# Reading the interface between a minibinder and a clostridial HNH endonuclease

The target is an HNH endonuclease from Clostridia, possibly just one domain of it: MYYCEICNKEADIHHIVHRSEGGFDMEINYMYLCEEHHRGKNGPHHSLETDLIYKIRLQKKLYKILPKRYYSFKELSSILNISSNITKRITKDIKLYKEGYRKDDIILKIMGGSYYEEELLENLKLEKLYESIY

The starting binder has 75 residues: SEREEQIRELFYLLPRFRERFMRSYERYQRAKREYARSPDPDSRFEYERLKSKMSRSVRLARRLREIEKRLERRQ

Two binder helices lie across the site. Both meet a helical stretch of the target that offers hydrophobic surface at Leu126, Leu129, Tyr130 and Ile133. The near end of binder helix 2 reaches more polar ground, around target Arg69, Arg102, Asp104, Tyr115 and Glu117.

All structures and binding outcomes here are computed, and none is measured. Each design makes a few swaps in the template, meaning the best binder so far, which changes only when beaten.

## 1. Arg3→Asn, Leu13→Phe, Leu14→Tyr

With these swaps in place, the target is predicted to be engaged less well than by the template. Phe13 covers target Lys125 and Leu126 just as leucine does, while positions 3 and 14 remain at the fringe. The larger rings find no new partners, and binder Lys53 stops packing against target Glu117.

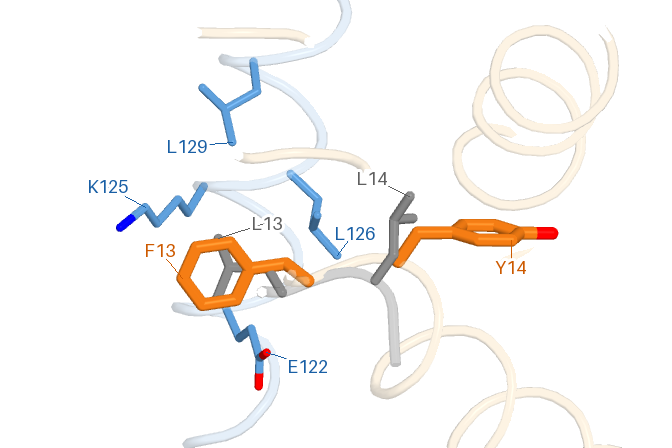
Leu13→Phe and Leu14→Tyr near target Lys125 and Leu126, with old side chains gray, new ones orange and target residues blue. These views use one predicted model apiece and draw its polar contacts as dashes; only those that persist from model to model count as bonds in the text.

## 2. Gln6→Leu, Leu60→Lys

This pair severely impairs predicted binding. No reliable complex emerges, so we can only reason from the template. Leucine cannot make Gln6's hydrogen bond to target Ser132, and lysine puts a charge where Leu60 lies against target Asn123 and Glu127. The nearby glutamate evidently is not enough to rescue the design.

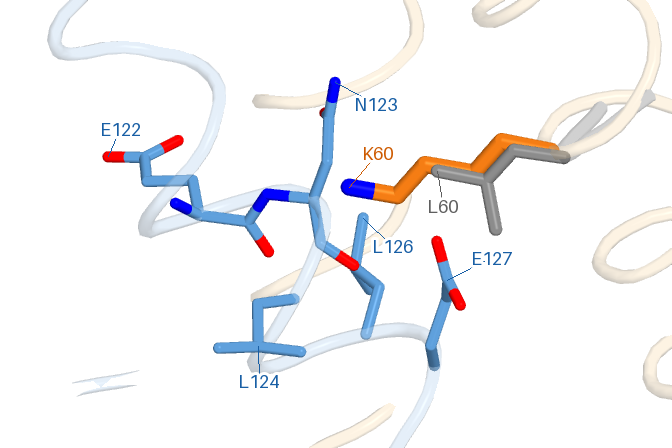
Leu60→Lys laid onto the template's pose, near target Asn123, Leu126 and Glu127.

## 3. Leu14→Ile, Ser24→Trp, Ile67→Thr

With these swaps, the design roughly matches the template as a predicted binder. Trp24 reaches target Glu119, and Thr67 keeps target Tyr130 while adding Tyr134. Ile14 has no lasting partner, and the salt bridges from binder Glu9 and Arg16 to target Lys125 and Glu122 disappear. Gains and losses may simply cancel.

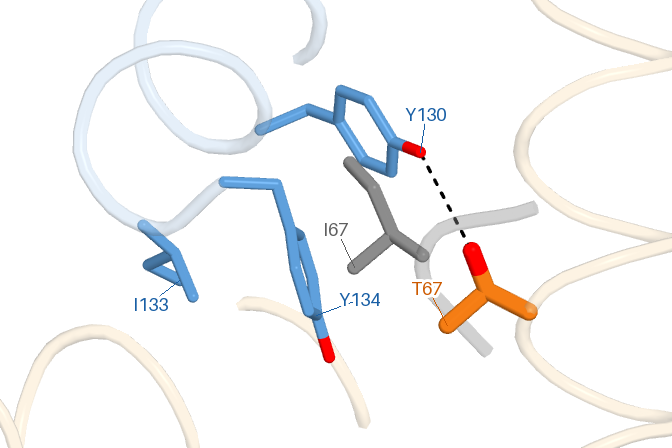
Ile67→Thr beside target Tyr130, Ile133 and Tyr134.

## 4. Glu9→Arg, Glu46→Val, Lys53→Tyr

With this trio, the binder is predicted to grip the target better, and it becomes the template. Lys53 formed salt bridges with target Glu117 and Glu119. Tyr53 instead lays its ring against both and against target Leu120, with a hydrogen bond to target Asn123. Nearby, binder Arg56 now bonds to the backbone of target Tyr115.

Arg9 gives up the salt bridge to target Lys125 but stays on Leu129, and Val46 makes no consistent contact. Broader packing at position 53 is a plausible explanation, though the three swaps are not separated.

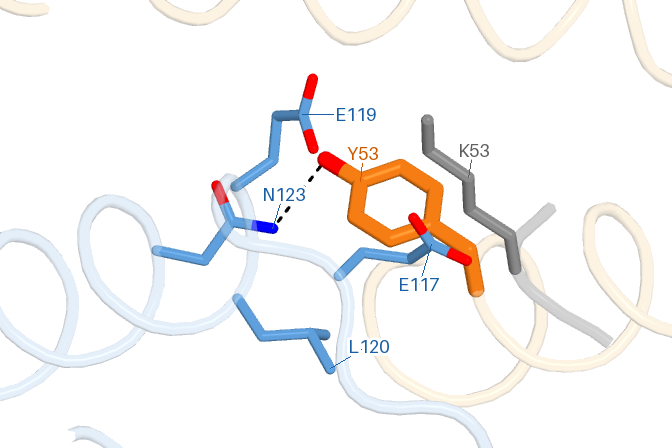
Lys53→Tyr among target Glu117, Glu119, Leu120 and Asn123.

## 5. Ser24→Arg, Arg56→Tyr, Ile67→Leu

Against the template, this variant loses heavily on predicted affinity. Arg24 gains a salt bridge to target Glu119, and Leu67 adds target Ile133. Tyr56, however, abandons target Leu120 and the Tyr115 backbone for Asn123 and Glu127, while binder Tyr53 loses its hold on target Glu119 and Asn123. Disturbing this cluster may cost more than the new contacts return.

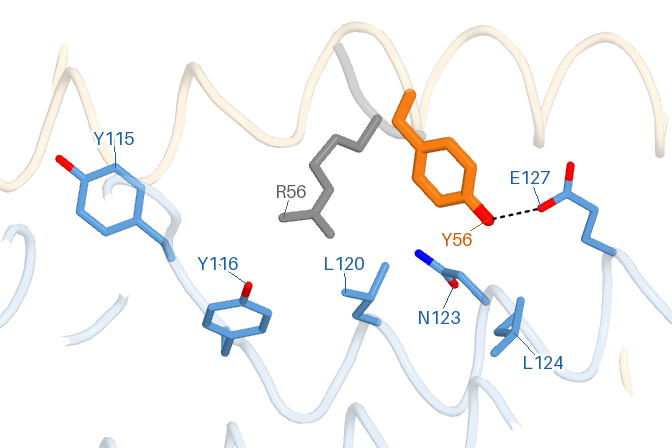
Arg56→Tyr with target Tyr115, Leu120, Asn123 and Glu127.

## 6. Arg20→Val, Leu60→Phe, Glu66→Ala

Once these swaps are in, predicted engagement is far poorer than the template's, with no dependable binding mode. Valine cannot replace Arg20's hydrogen bond to target Asn123, and phenylalanine may be too bulky for Leu60's place among target Asn123, Leu126 and Glu127. Glu66 has no regular partner to lose.

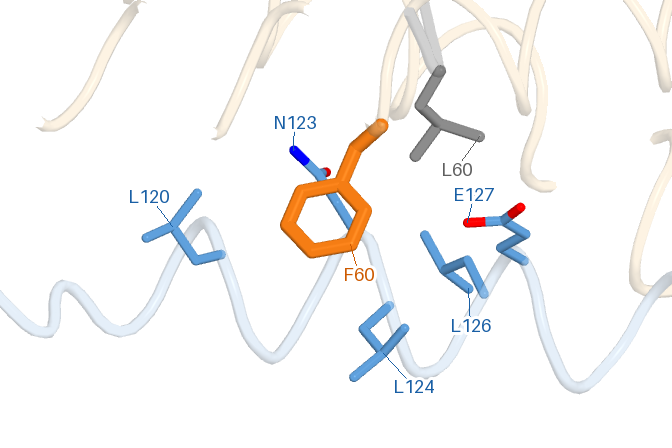
Leu60→Phe near target Asn123, Leu126 and Glu127.

## 7. Arg9→Lys, Glu19→Pro

These two swaps sharply weaken predicted binding. The contacts do not explain it: Lys9 still rests on target Leu129, and position 19 stays off the interface. Proline lacks the amide hydrogen a helix needs, so strain in binder helix 1 is a reasonable suspicion.

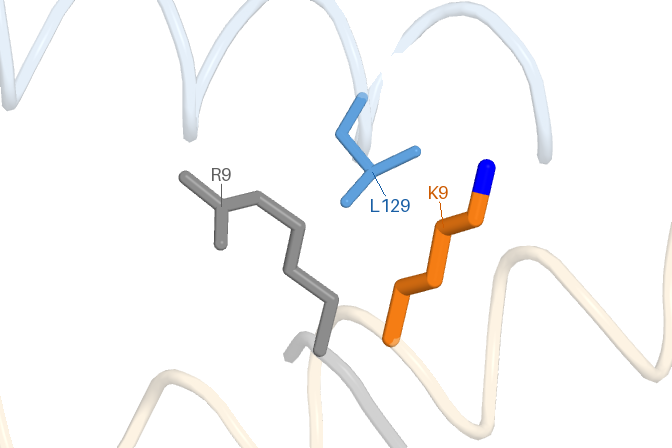
Arg9→Lys beside target Leu129.

## 8. Phe45→Lys, Arg63→Tyr

If these swaps go in, the template remains much the better predicted binder. The variant cannot be placed with confidence. Lysine removes the ring that lies on target Asp104 and Tyr115. Tyrosine might still pack against target Tyr130, but it cannot reproduce Arg63's salt bridges to target Glu127 and Glu131.

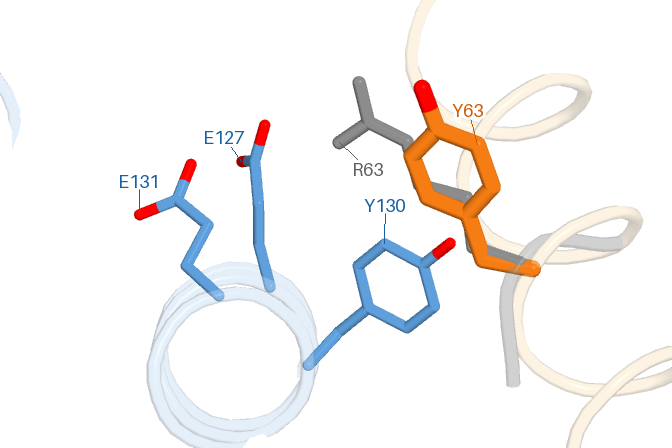
Arg63→Tyr near target Glu127, Tyr130 and Glu131.

## 9. Arg3→Trp, Arg56→Leu

With this pair, the predicted grip is far worse, and the model settles on no trustworthy arrangement. Both arginines hydrogen-bond to the target's backbone, Arg3 at Ile133 and Arg56 at Tyr115. Leucine could suit target Leu120, but its side chain has no donor to offer the backbone.

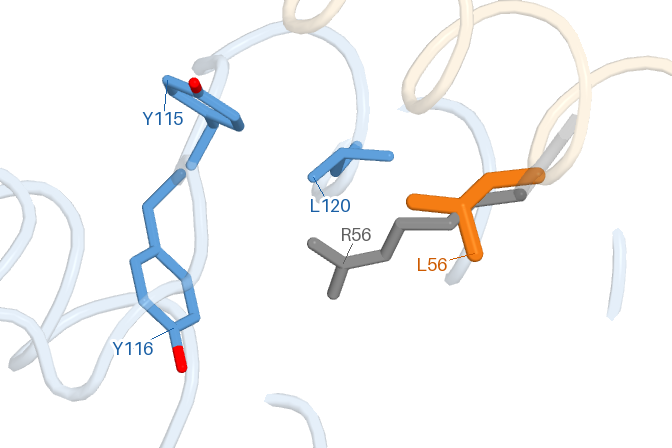
Arg56→Leu laid onto the template's pose, near target Tyr115, Tyr116 and Leu120.

## 10. Pro41→Glu, Asp42→Tyr

This variant trails the template badly in predicted affinity and yields no convincing complex. In the template, Pro41 sits against target Tyr97 and Arg102, while Asp42 pairs with target Arg69 and Arg102. Tyrosine removes that charge, and a carboxylate one position earlier apparently does not substitute for it.

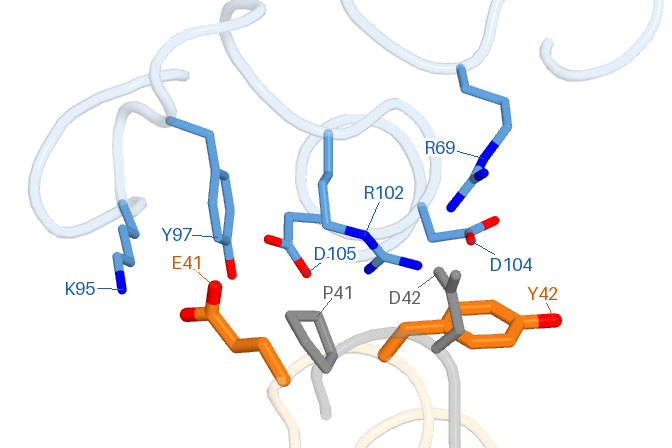
Pro41→Glu and Asp42→Tyr laid onto the template's pose, near target Arg69, Tyr97 and Arg102.

## 11. Asp42→Lys, Phe45→Trp

With both in place, the target is predicted to be engaged far less well, and the binder's position is uncertain. Asp42 lies near target Asp104, so reversing its charge could relieve a repulsion, but lysine would then face target Arg69 and Arg102. Tryptophan may also crowd Phe45's seat on target Asp104 and Tyr115.

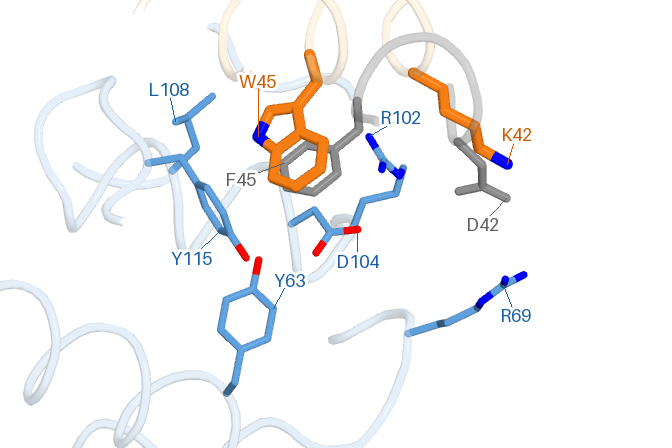
Asp42→Lys and Phe45→Trp near target Arg69, Arg102, Asp104 and Tyr115.

## 12. Arg27→Lys, Ile67→Leu

This pair improves predicted binding and is carried forward as the template. Position 27 has no persistent contact either way. Leu67 keeps target Tyr130 and trades Tyr134 for Ile133, while binder Leu64 also settles onto target Tyr130. Binder Arg59 loses a salt bridge to target Glu127.

Better hydrophobic packing is the likely gain, although Lys27 could contribute indirectly. Leu67 also appears in design 5, which suggests that the loss there comes from its companions.

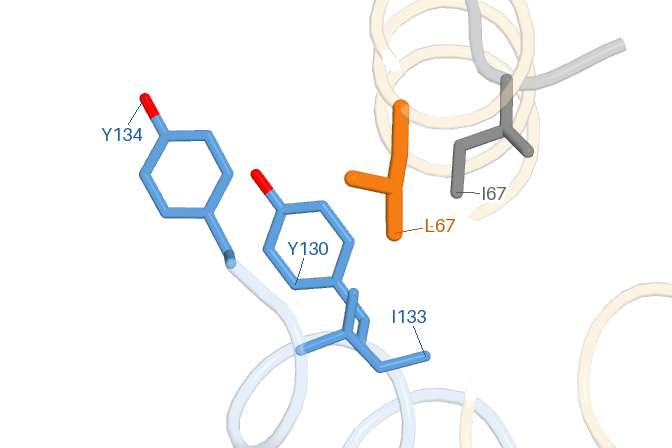
Ile67→Leu against target Tyr130, Ile133 and Tyr134.

## 13. Leu13→Asn, Phe45→Tyr, Ser57→Lys

With these swaps, the template is predicted to remain by far the better binder, and the variant has no reliable placement. Asparagine puts a polar amide against target Leu126. Lysine replaces the small serine that hydrogen-bonds to target Asn123, and tyrosine adds a hydroxyl near target Asp104 and Tyr115. Any of them could contribute.

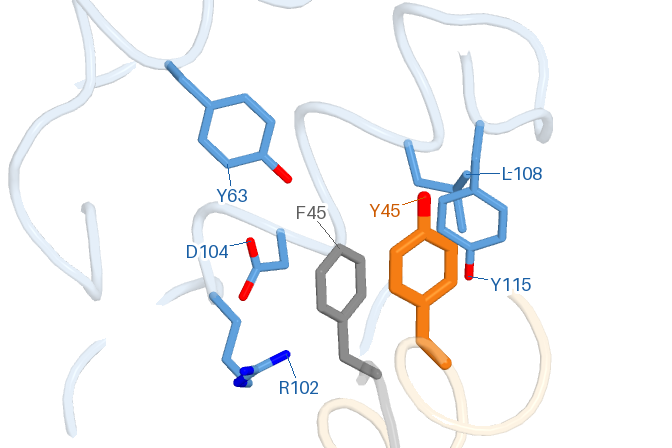
Phe45→Tyr laid onto the template's pose, near target Tyr63, Asp104 and Tyr115.

## 14. Arg56→Tyr, Leu60→Phe

With these two rings, the binder is predicted to grip much worse. Tyr56 loses the backbone bond to target Tyr115 and reaches target Leu48, Leu52 and Tyr116. Phe60 leaves target Leu126 and Glu127 for Leu48 and Leu124. Binder Ser57, Arg63 and Leu67 lose contacts too, suggesting that the new packing pulls the helix out of register.

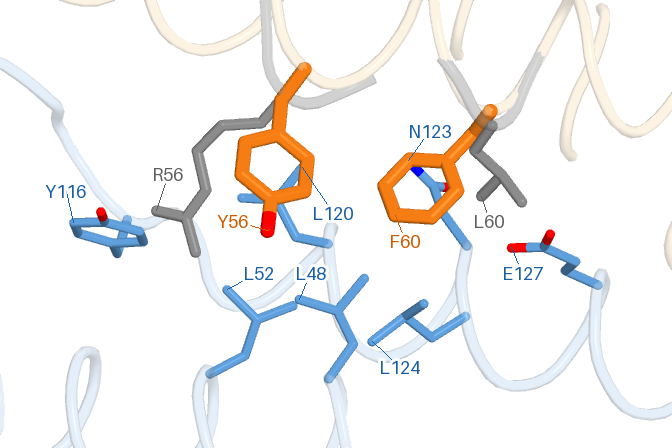
Arg56→Tyr and Leu60→Phe, with the old binder laid onto the new pose, near target Leu48, Leu52, Tyr116 and Leu124.

## 15. Gln6→Tyr, Phe45→Tyr, Glu48→Asp

Against the template, this variant loses on predicted affinity. Tyr45 keeps the old packing and adds a hydrogen bond to target Tyr63, and Asp48 moves against target Tyr115. Tyr6 still covers target Leu129 and Ile133 but no longer hydrogen-bonds to Ser132. Leucine in design 2 cannot make that bond either, so it may matter.

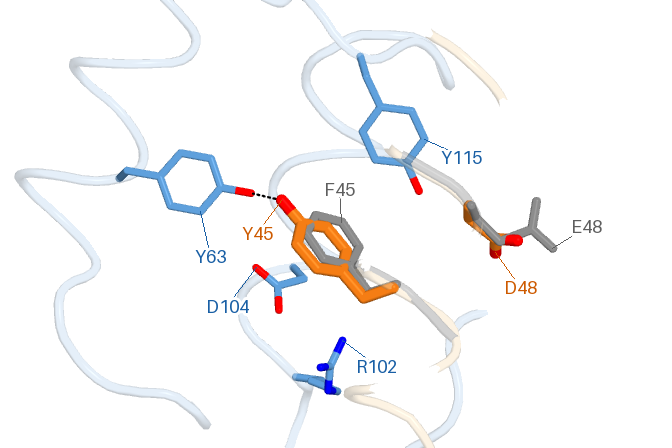
Phe45→Tyr and Glu48→Asp near target Tyr63, Asp104 and Tyr115.

## 16. Arg9→Leu, Leu13→Val, Pro41→Ser

With these in place, predicted engagement falls far below the template's. Leu9 and Val13 retain target Leu129 and Leu126 respectively, and Ser41 keeps target Tyr97 but loses Arg102. That modest change hardly explains so large a drop, though valine is shorter than leucine and a poorer helix former.

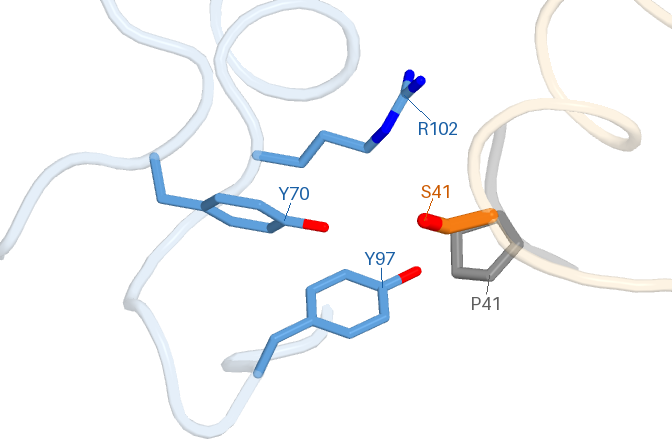
Pro41→Ser near target Tyr97 and Arg102.

## 17. Arg3→Lys, Phe17→Tyr, Arg56→Gln

These conservative-looking swaps greatly impair predicted binding. Lys3 preserves the backbone bond to target Ile133, and Tyr17 stays on target Leu126. Gln56 still meets target Leu120 but misses the Tyr115 backbone, a plausible cause. Binder Leu64 and Leu67 also slip off target Leu126 and Ile133 respectively.

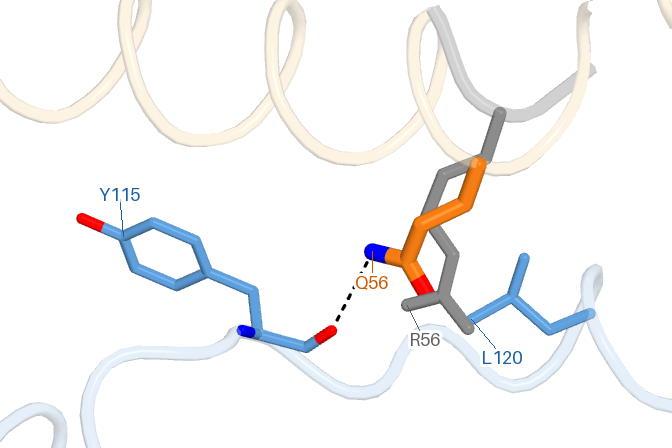
Arg56→Gln beside target Tyr115 and Leu120.

## 18. Arg9→Asn, Arg56→Tyr, Leu67→Asn

If these swaps are made, the template stays far ahead as a predicted binder, and no credible complex forms. The asparagines put short polar side chains where the template covers target Leu129, Tyr130 and Ile133. Tyrosine again removes the arginine that bonds to target Tyr115.

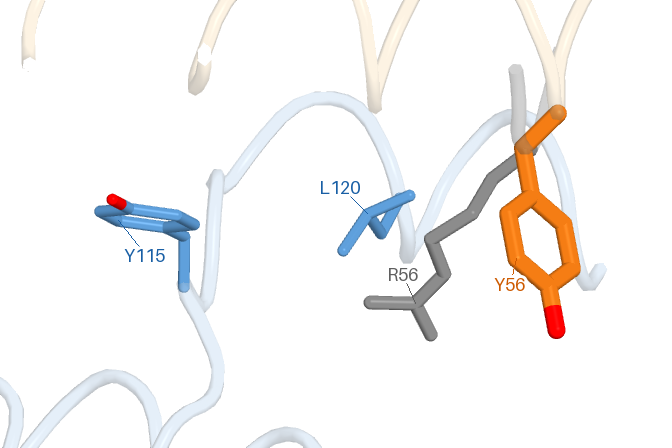
Arg56→Tyr laid onto the template's pose, near target Tyr115 and Leu120.

## What the target asks of a binder

Design 12 is the best overall, carrying Glu9→Arg, Arg27→Lys, Glu46→Val, Lys53→Tyr and Ile67→Leu. Its interface is modelled with confidence, and it is predicted to bind far better than the starting binder: SEREEQIRRLFYLLPRFRERFMRSYEKYQRAKREYARSPDPDSRFVYERLKSYMSRSVRLARRLRELEKRLERRQ

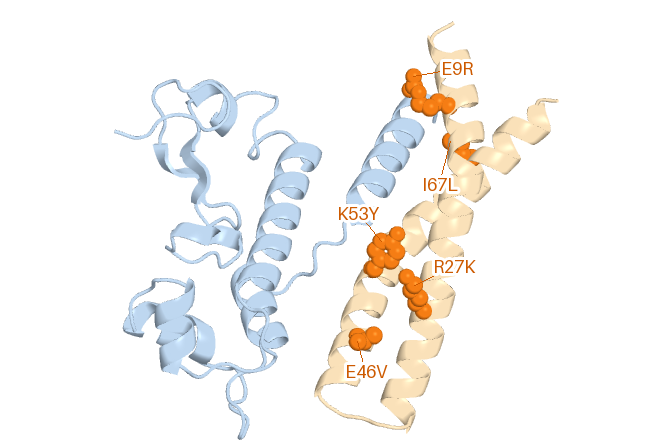
The final complex, with the target pale blue, the binder pale orange and side chains that differ from the start shown as orange spheres.

Because swaps always come in groups, preferences at single positions are inferences. The predictions favor aliphatic cover for target Leu126, Leu129, Tyr130 and Ile133, supplied by binder leucines 10, 13, 60, 64 and 67, with help from Phe17. They also favor tyrosine at binder position 53, across target Glu117, Glu119 and Leu120, and phenylalanine at 45, against target Asp104 and Tyr115.

Polar contacts appear to hold this packing in register. Binder Arg56 reaches the backbone of target Tyr115, and every design replacing it fares far worse in the predictions. They likewise favor keeping binder Asp42 between target Arg69 and Arg102, Arg63 by target Glu127, Gln6 at target Ser132, and Arg20 and Ser57 at target Asn123. Designs that replace binder Arg9 or Pro41 also suffer, for less obvious reasons.

The predictions argue against charge or extra bulk at binder position 60, a positive charge at 42, asparagine on the hydrophobic patch and proline within helix 1. Above all, they discourage adding contacts at the expense of those that already position the helices.